# Changing a minibinder against putidaredoxin

The target is bacterial putidaredoxin: MSKVVYVSHDGTRRELDVADGVSLMQAAVSNGIYDIVGDCGGSASCATCHVYVNEAFTDKVPAANEREIGMLECVTAELKPNSRLCCQIIMTPELDGIVVDVPDRQW

The starting binder has 63 residues: GPYEREIIEILKNIFKYINRYVDRVLGEEDSRESREIKRIIKRSMFYKMVDELQEIGYKIPVQ

Predicted starting complex, target first:
């Protein structure tokens, strides 16, 4: 189990313990963090699990693949250098303590 | 796959179309309730369009 912190647009912080191999999108949805939608079920076929990865962890998260990069162009909130689709971020012990900011909209 | 870029472009166009259409039809009001109603409709349209594309042979991963 490793910790993840979701910071909502209004500054509310939610901390979850997440098993290795579980995506940050799945953990959020399963625990009632409805700011993250994940309408395509985690296949990176939509842009509804958009988060901003804290800069302390950007080098620890595997690089986005071509599908994620293409779909990030469709996010409705501001696209930033640290934007990711959190269905593509899989929990590992190296990511323990990862913080993600959740944008104000996901469609 | 050989169609990865084409599929990405199709998905981008679907996503942009749905957002533009629903925001135009339901107005630009930006409240939690308005966003939730729009999200429900946008999700329904998304899966409908994906189903139609899959029927004519596109392989679009959704789960």
């Amino acid at each position: 189990m490793s910790k993840v912190v979701y910071v909502s647009h209004d500054g509310t912080r939610r901390e979850l313990d997440v098993a290795d191999g579980v995506s940050l999108m799945q953990a959020a949805v399963s625990n009632g963090i409805y700011d993250i939608v994940g309408d395509c079920g985690g296949s990176a076929s939509c842009a509804t699990c958009h988060v901003y990865v804290n800069e302390a962890f950007t080098d620890k998260v595997p690089a986005a693949n071509e599908r994620e990069i293409g779909m990030l162009e469709c996010v409705t909130a501001e696209l930033k250098p640290n934007s990711r689709l959190c269905c593509q971020i899989i929990m590992t012990p190296e990511l323990d303590g990862i913080v993600v900011d959740v944008p104000d909209r996901q469609w | 796959g050989p169609y990865e870029r084409e599929i990405i472009e199709i998905l981008k166009n679907i996503f942009k179309y749905i957002n533009r259409y629903v925001d135009r039809v339901l107005g630009e009001e930006d409240s939690r309730e308005s966003r939730e109603i729009k999200r429900i409709i946008k999700r329904s349209m998304f899966y409908k369009m994906v189903d139609e594309l899959q029927e004519i042979g596109y392989k679009i991963p959704v789960q």

The binder's first helix lies against the target helix that carries Arg67, Met71, Glu73 and Cys74. Its second helix and tail meet a target loop that includes Asp39, Cys40 and Ser45, and both binder helices touch target Trp107. All structures and binding effects described here are computed, not measured.

## K12Y, N19H, D23Q and Q63W

Binder Lys12 forms a salt bridge with target Glu73, Asn19 rests on Trp107, Asp23 grazes Arg105, and Gln63 shares a backbone hydrogen bond with Cys40. Changing all four is predicted to diminish binding relative to the start. No reliable pose emerges, so the lost charge pair is only one possible cause.

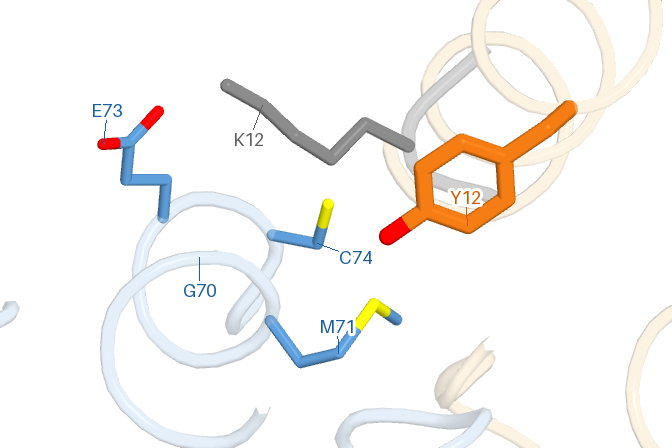
K12Y overlaid on the earlier pose, with the old side chain gray, the new one orange, and target Gly70, Met71, Glu73 and Cys74 blue. Each close-up shows one of several predicted models, with close polar atoms joined by dashes; a bond that most other predictions lack is treated as absent in the text.

## K12N, F15L, I18Y and D23Y

Besides Lys12 and Asp23, this mutant replaces binder Phe15, which nestles among target Cys46, Ala47, Thr48, Cys74 and Trp107, and binder Ile18, which touches Trp107. It is a poorer predicted binder than the start. Its placement is uncertain, and no single change can be blamed.

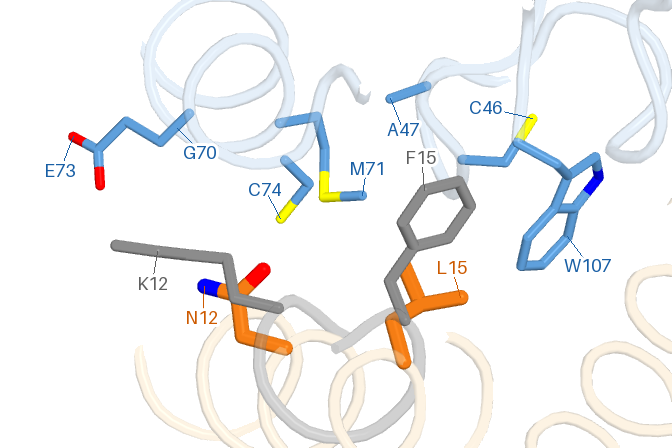
F15L and K12N overlaid on the earlier pose, near target Cys46, Glu73, Cys74 and Trp107.

## I8V, N19D, R39K and R43V

Binder Ile8 lies against target Glu66, Arg67 and Gly70, Asn19 meets Trp107, and both arginines pair with target Asp39. The mutant is predicted to bind worse than the start. It cannot be placed confidently, but valine at 43 would deprive Asp39 of a positive partner, which may contribute.

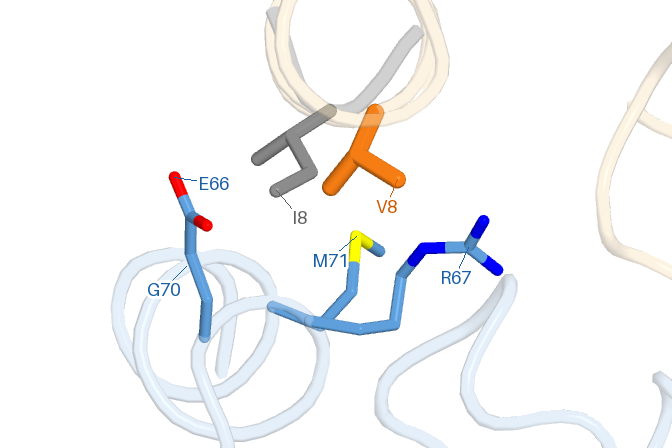
I8V overlaid on the earlier pose, near target Glu66, Arg67, Gly70 and Met71.

## E4H

Binder Glu4 makes a salt bridge with target Arg67. Histidine in its place is computed to be unfavorable. There is no dependable pose, though removing the negative charge plausibly costs the attraction to arginine.

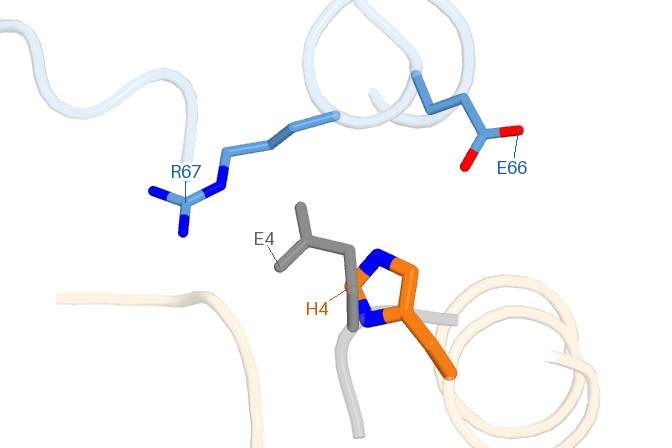
E4H beside target Glu66 and Arg67.

## Y47H

Binder Tyr47 leans on target Asp39 and hydrogen-bonds to its backbone. With histidine, predicted binding is about the same, so the start remains the best design so far. The smaller ring keeps the hydrogen bond but loses the packing, suggesting that this packing matters little here.

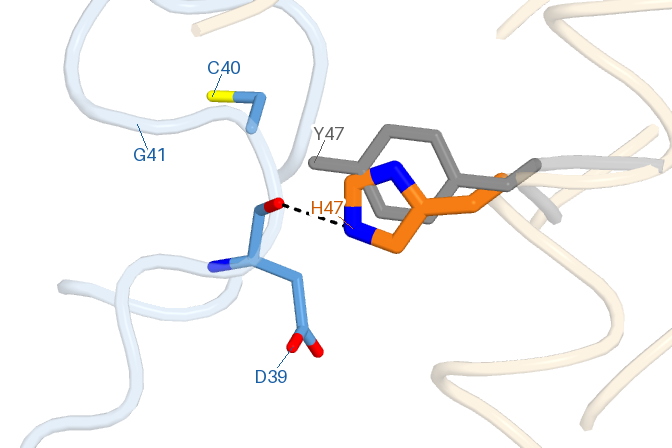
Y47H beside target Asp39, Cys40 and Gly41.

## R35M

Binder Arg35, on the second helix, only brushes target Asp104. Methionine is computed to be roughly neutral and is not kept. It makes no lasting target contact, so the arginine probably adds little.

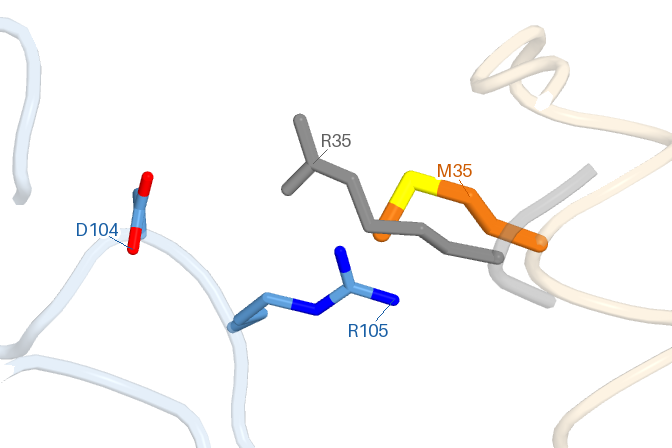
R35M near target Asp104 and Arg105.

## R35E

The same binder arginine near target Asp104 now becomes glutamate. This mutant is predicted to bind worse than the start, and its pose is unresolved. Since uncharged methionine is tolerated, repulsion from Asp104 is a likelier cause than the loss of arginine.

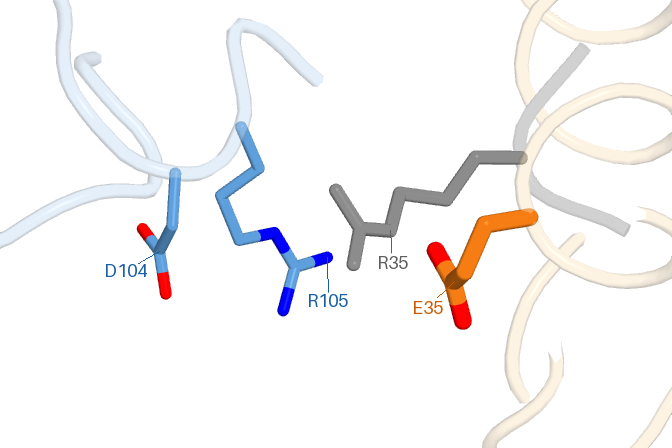
R35E near target Asp104 and Arg105.

## I8F, F15I, D30E and Y47H

Binder Ile8 sits on the target helix, Phe15 between Cys46, Cys74 and Trp107, and Tyr47 on Asp39. Binder Asp30, in the loop between the helices, has no steady partner. Together these changes are predicted to boost binding greatly, giving a new best design so far.

Phe8 trades contact with target Glu66 for Met71. Ile15 also reaches Met71, leaving Ala47 and Thr48. Glu30, one carbon longer than aspartate, forms a salt bridge with target Arg105, while His47 touches and hydrogen-bonds to Asp39. Elsewhere, binder Lys12 shifts its packing onto Gly70 and Met71, and Lys16 meets Cys74.

Moving the aromatic ring along the helix may improve the hydrophobic fit around Met71. Still, no change can take sole credit, and Y47H alone makes little difference.

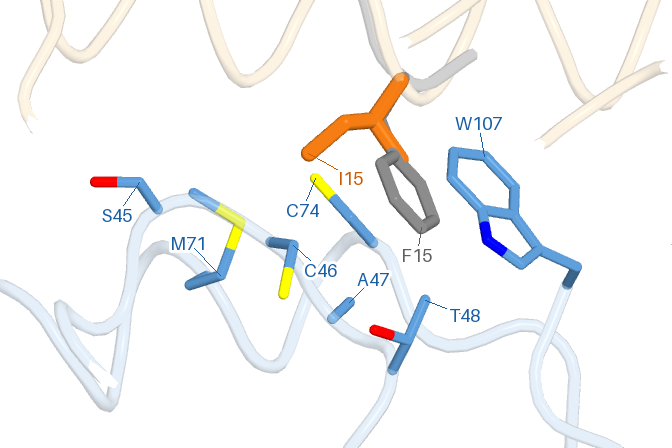
F15I among target Cys46, Ala47, Thr48, Met71, Cys74 and Trp107.

## K12L, N19K and E30K

Binder Lys12 and Glu30 pair with target Glu73 and Arg105, and Asn19 now touches Thr76 and Trp107. This mutant is a far poorer predicted binder than the best design so far. No trustworthy pose is available, but leucine cannot form a salt bridge, and Lys30 may repel Arg105.

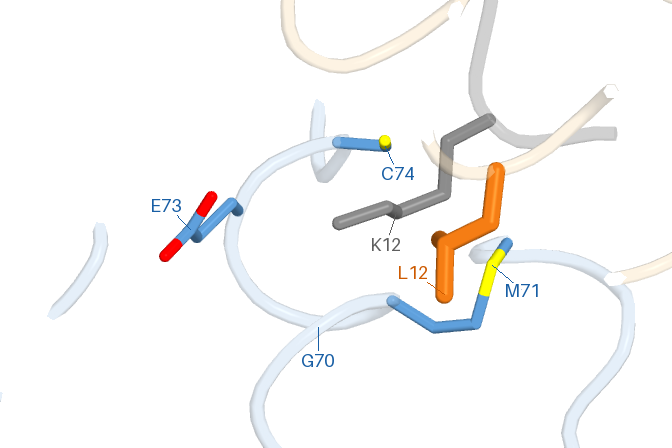
K12L beside target Gly70, Met71, Glu73 and Cys74.

## K12T, I18Y, R43V and F46S

Binder Lys12 and Arg43 form salt bridges with target Glu73 and Asp39, while Ile18, Arg43 and Phe46 flank target Trp107. The combination is computed to be strongly unfavorable. Its geometry is uncertain, although losing both charges and an aromatic surface could weaken the hold of both helices.

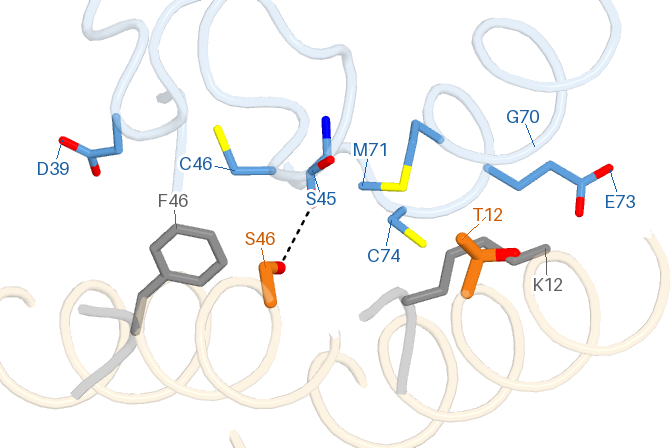
K12T and F46S with target Asp39, Ser45, Cys46, Met71 and Glu73.

## K16R

Binder Lys16 touches target Cys74. Arginine leaves predicted binding essentially unchanged and is not carried forward. It keeps that contact and adds a salt bridge to Glu73, whose benefit may be offset by the cost of stripping water from the charges.

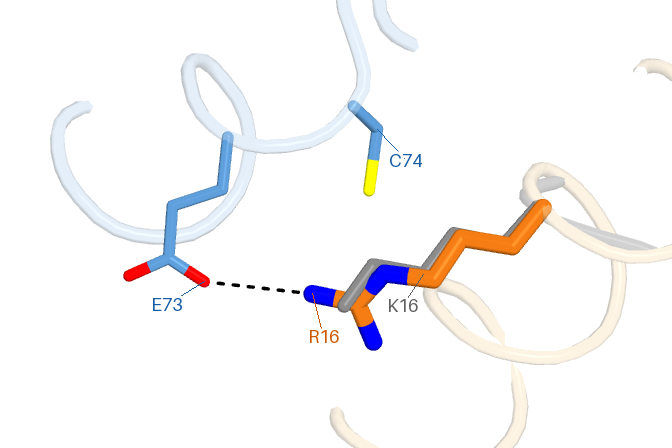
K16R beside target Glu73 and Cys74.

## F46Y

Binder Phe46, on the second helix, rests against target Asp39 and Trp107. Tyrosine is predicted to boost binding and joins the best design so far. The ring keeps both contacts and adds target Cys46, along with a hydrogen bond to the Ser45 backbone. Binder Lys16 also pairs with Glu73 in this model. The likely advantage is that the hydroxyl satisfies a backbone polar group without sacrificing aromatic packing.

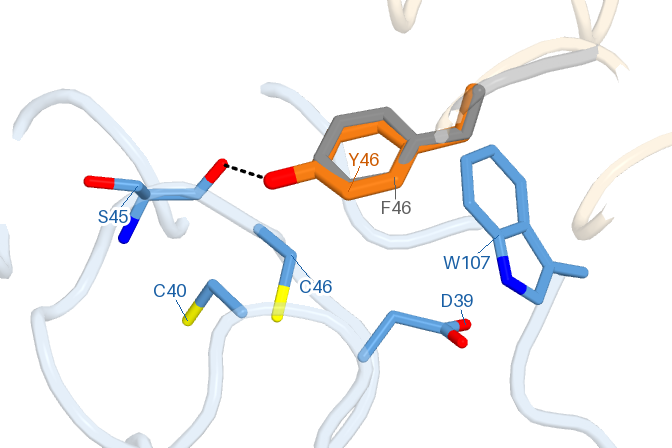
F46Y among target Asp39, Cys40, Ser45, Cys46 and Trp107.

## G1S, I7V and Y21E

Binder Gly1 begins the chain, and Ile7 and Tyr21 lie in the first helix; none has a steady target contact. The mutant is a better predicted binder and becomes the best design so far. The new residues make no lasting contact either, so the interface does not explain the gain.

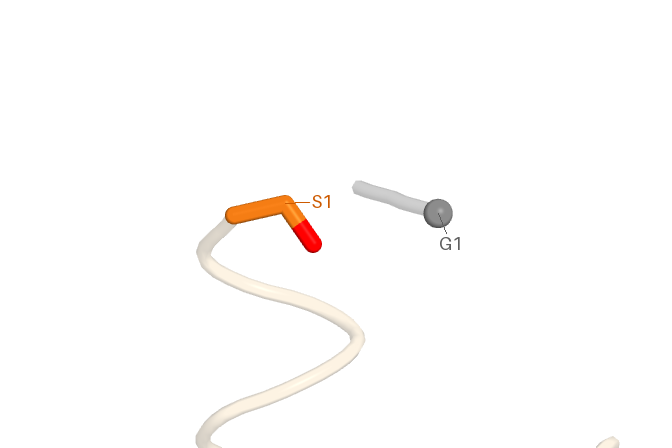
G1S, with the old binder overlaid on the new pose and no target residue close enough to draw.

## L11K

Binder Leu11 sits against target Ser45. With lysine there, the design is predicted to bind far worse. No convincing pose is found, perhaps because a nonpolar contact now has to accommodate a charge without a partner.

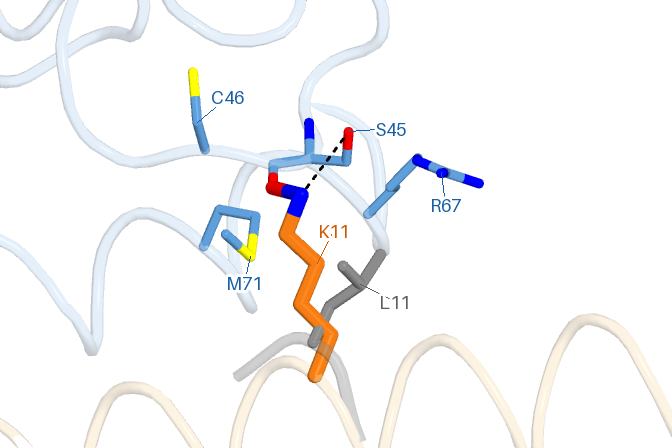
L11K among target Ser45, Cys46, Arg67 and Met71.

## L11M, N13E, Y46F and P61D

Binder Leu11 and Tyr46 both meet target Ser45, the Pro61 backbone hydrogen-bonds to Ser43 and Ser45, and Asn13 has no regular partner. These changes are predicted to diminish binding sharply.

Met11 still touches Ser45 and Glu13 stays free, but both Phe46 and Asp61 lack the hydrogen bonds to Ser45. Binder Arg39 also loses its packing against target Val37. The missing hydrogen bonds are a plausible cause, consistent with F46Y, though the changes cannot be separated.

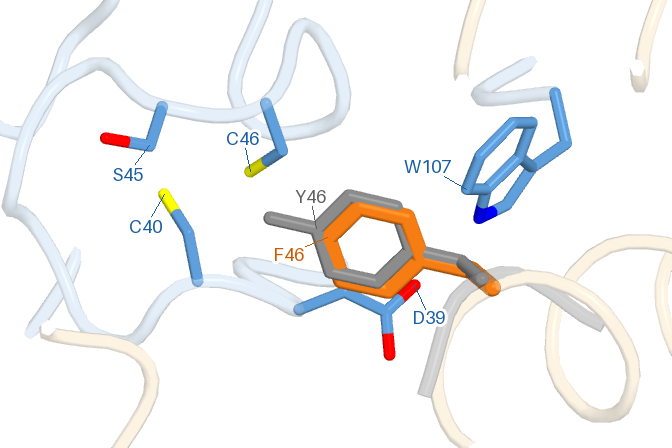
Y46F among target Asp39, Cys40, Ser45, Cys46 and Trp107.

## Y46W, H47Y and I56L

Binder Tyr46 hydrogen-bonds to target Ser45 and His47 to Asp39, while Ile56 has no stable target contact. This mutant is predicted to bind worse than the best design so far.

Trp46 keeps target Asp39 and Trp107 and gains Cys40, but loses Cys46 and the Ser45 bond. Tyr47 still bonds to Asp39, Leu56 stays free, and binder Arg39 leaves Val37. Since tyrosine and histidine at 47 fare alike in the starting design, position 46 is the likelier cause.

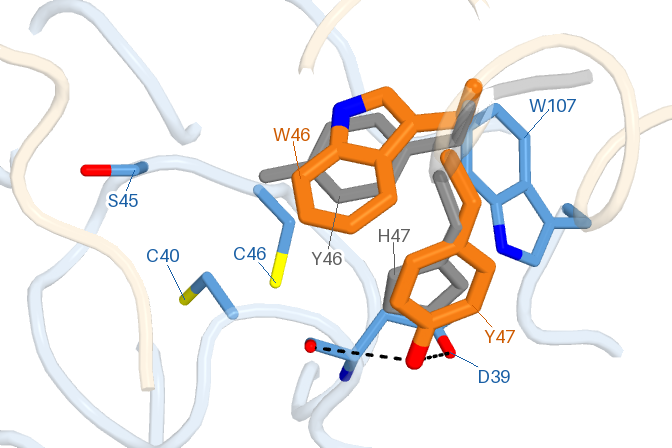
Y46W and H47Y among target Asp39, Cys40, Ser45, Cys46 and Trp107.

## The resulting design

The best design overall carries G1S, I7V, I8F, F15I, Y21E, D30E, F46Y and Y47H. It has a confidently modelled interface and is predicted to bind far better than the start.

Its sequence is: SPYEREVFEILKNIIKYINREVDRVLGEEESRESREIKRIIKRSMYHKMVDELQEIGYKIPVQ

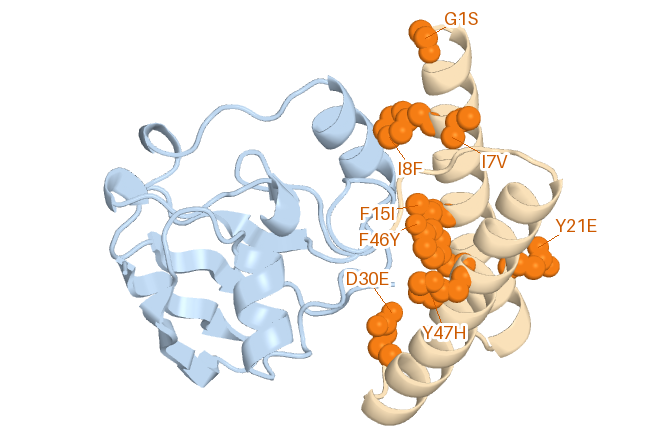
The final complex, with the target pale blue, the binder pale orange, and side chains that differ from the start as orange spheres.

## What this target wants from a binder

Along the binder's first helix, the predictions favor nonpolar side chains: Phe8 and Ile15 around target Met71, Leu11 against Ser45, and Ile18 against Trp107. On the second helix they favor tyrosine at 46, which combines packing against Trp107 with a hydrogen bond to the Ser45 backbone. Position 47 appears to accept histidine or tyrosine as a partner for Asp39, and the tail's backbone holds target Cys40, Ser43 and Ser45.

Around this core, the favored designs match charges: binder Lys12 with target Glu73, Arg43 with Asp39, and Glu30 with Arg105. Support for these pairs, as for Phe8, Ile15 and Ile18, comes only from combined changes.

The predictions argue most directly against lysine at 11 and, in the starting design, glutamate at 35 or histidine at 4. They also disfavor combinations that remove the charge pairs or give up the hydrogen bonds to target Ser45.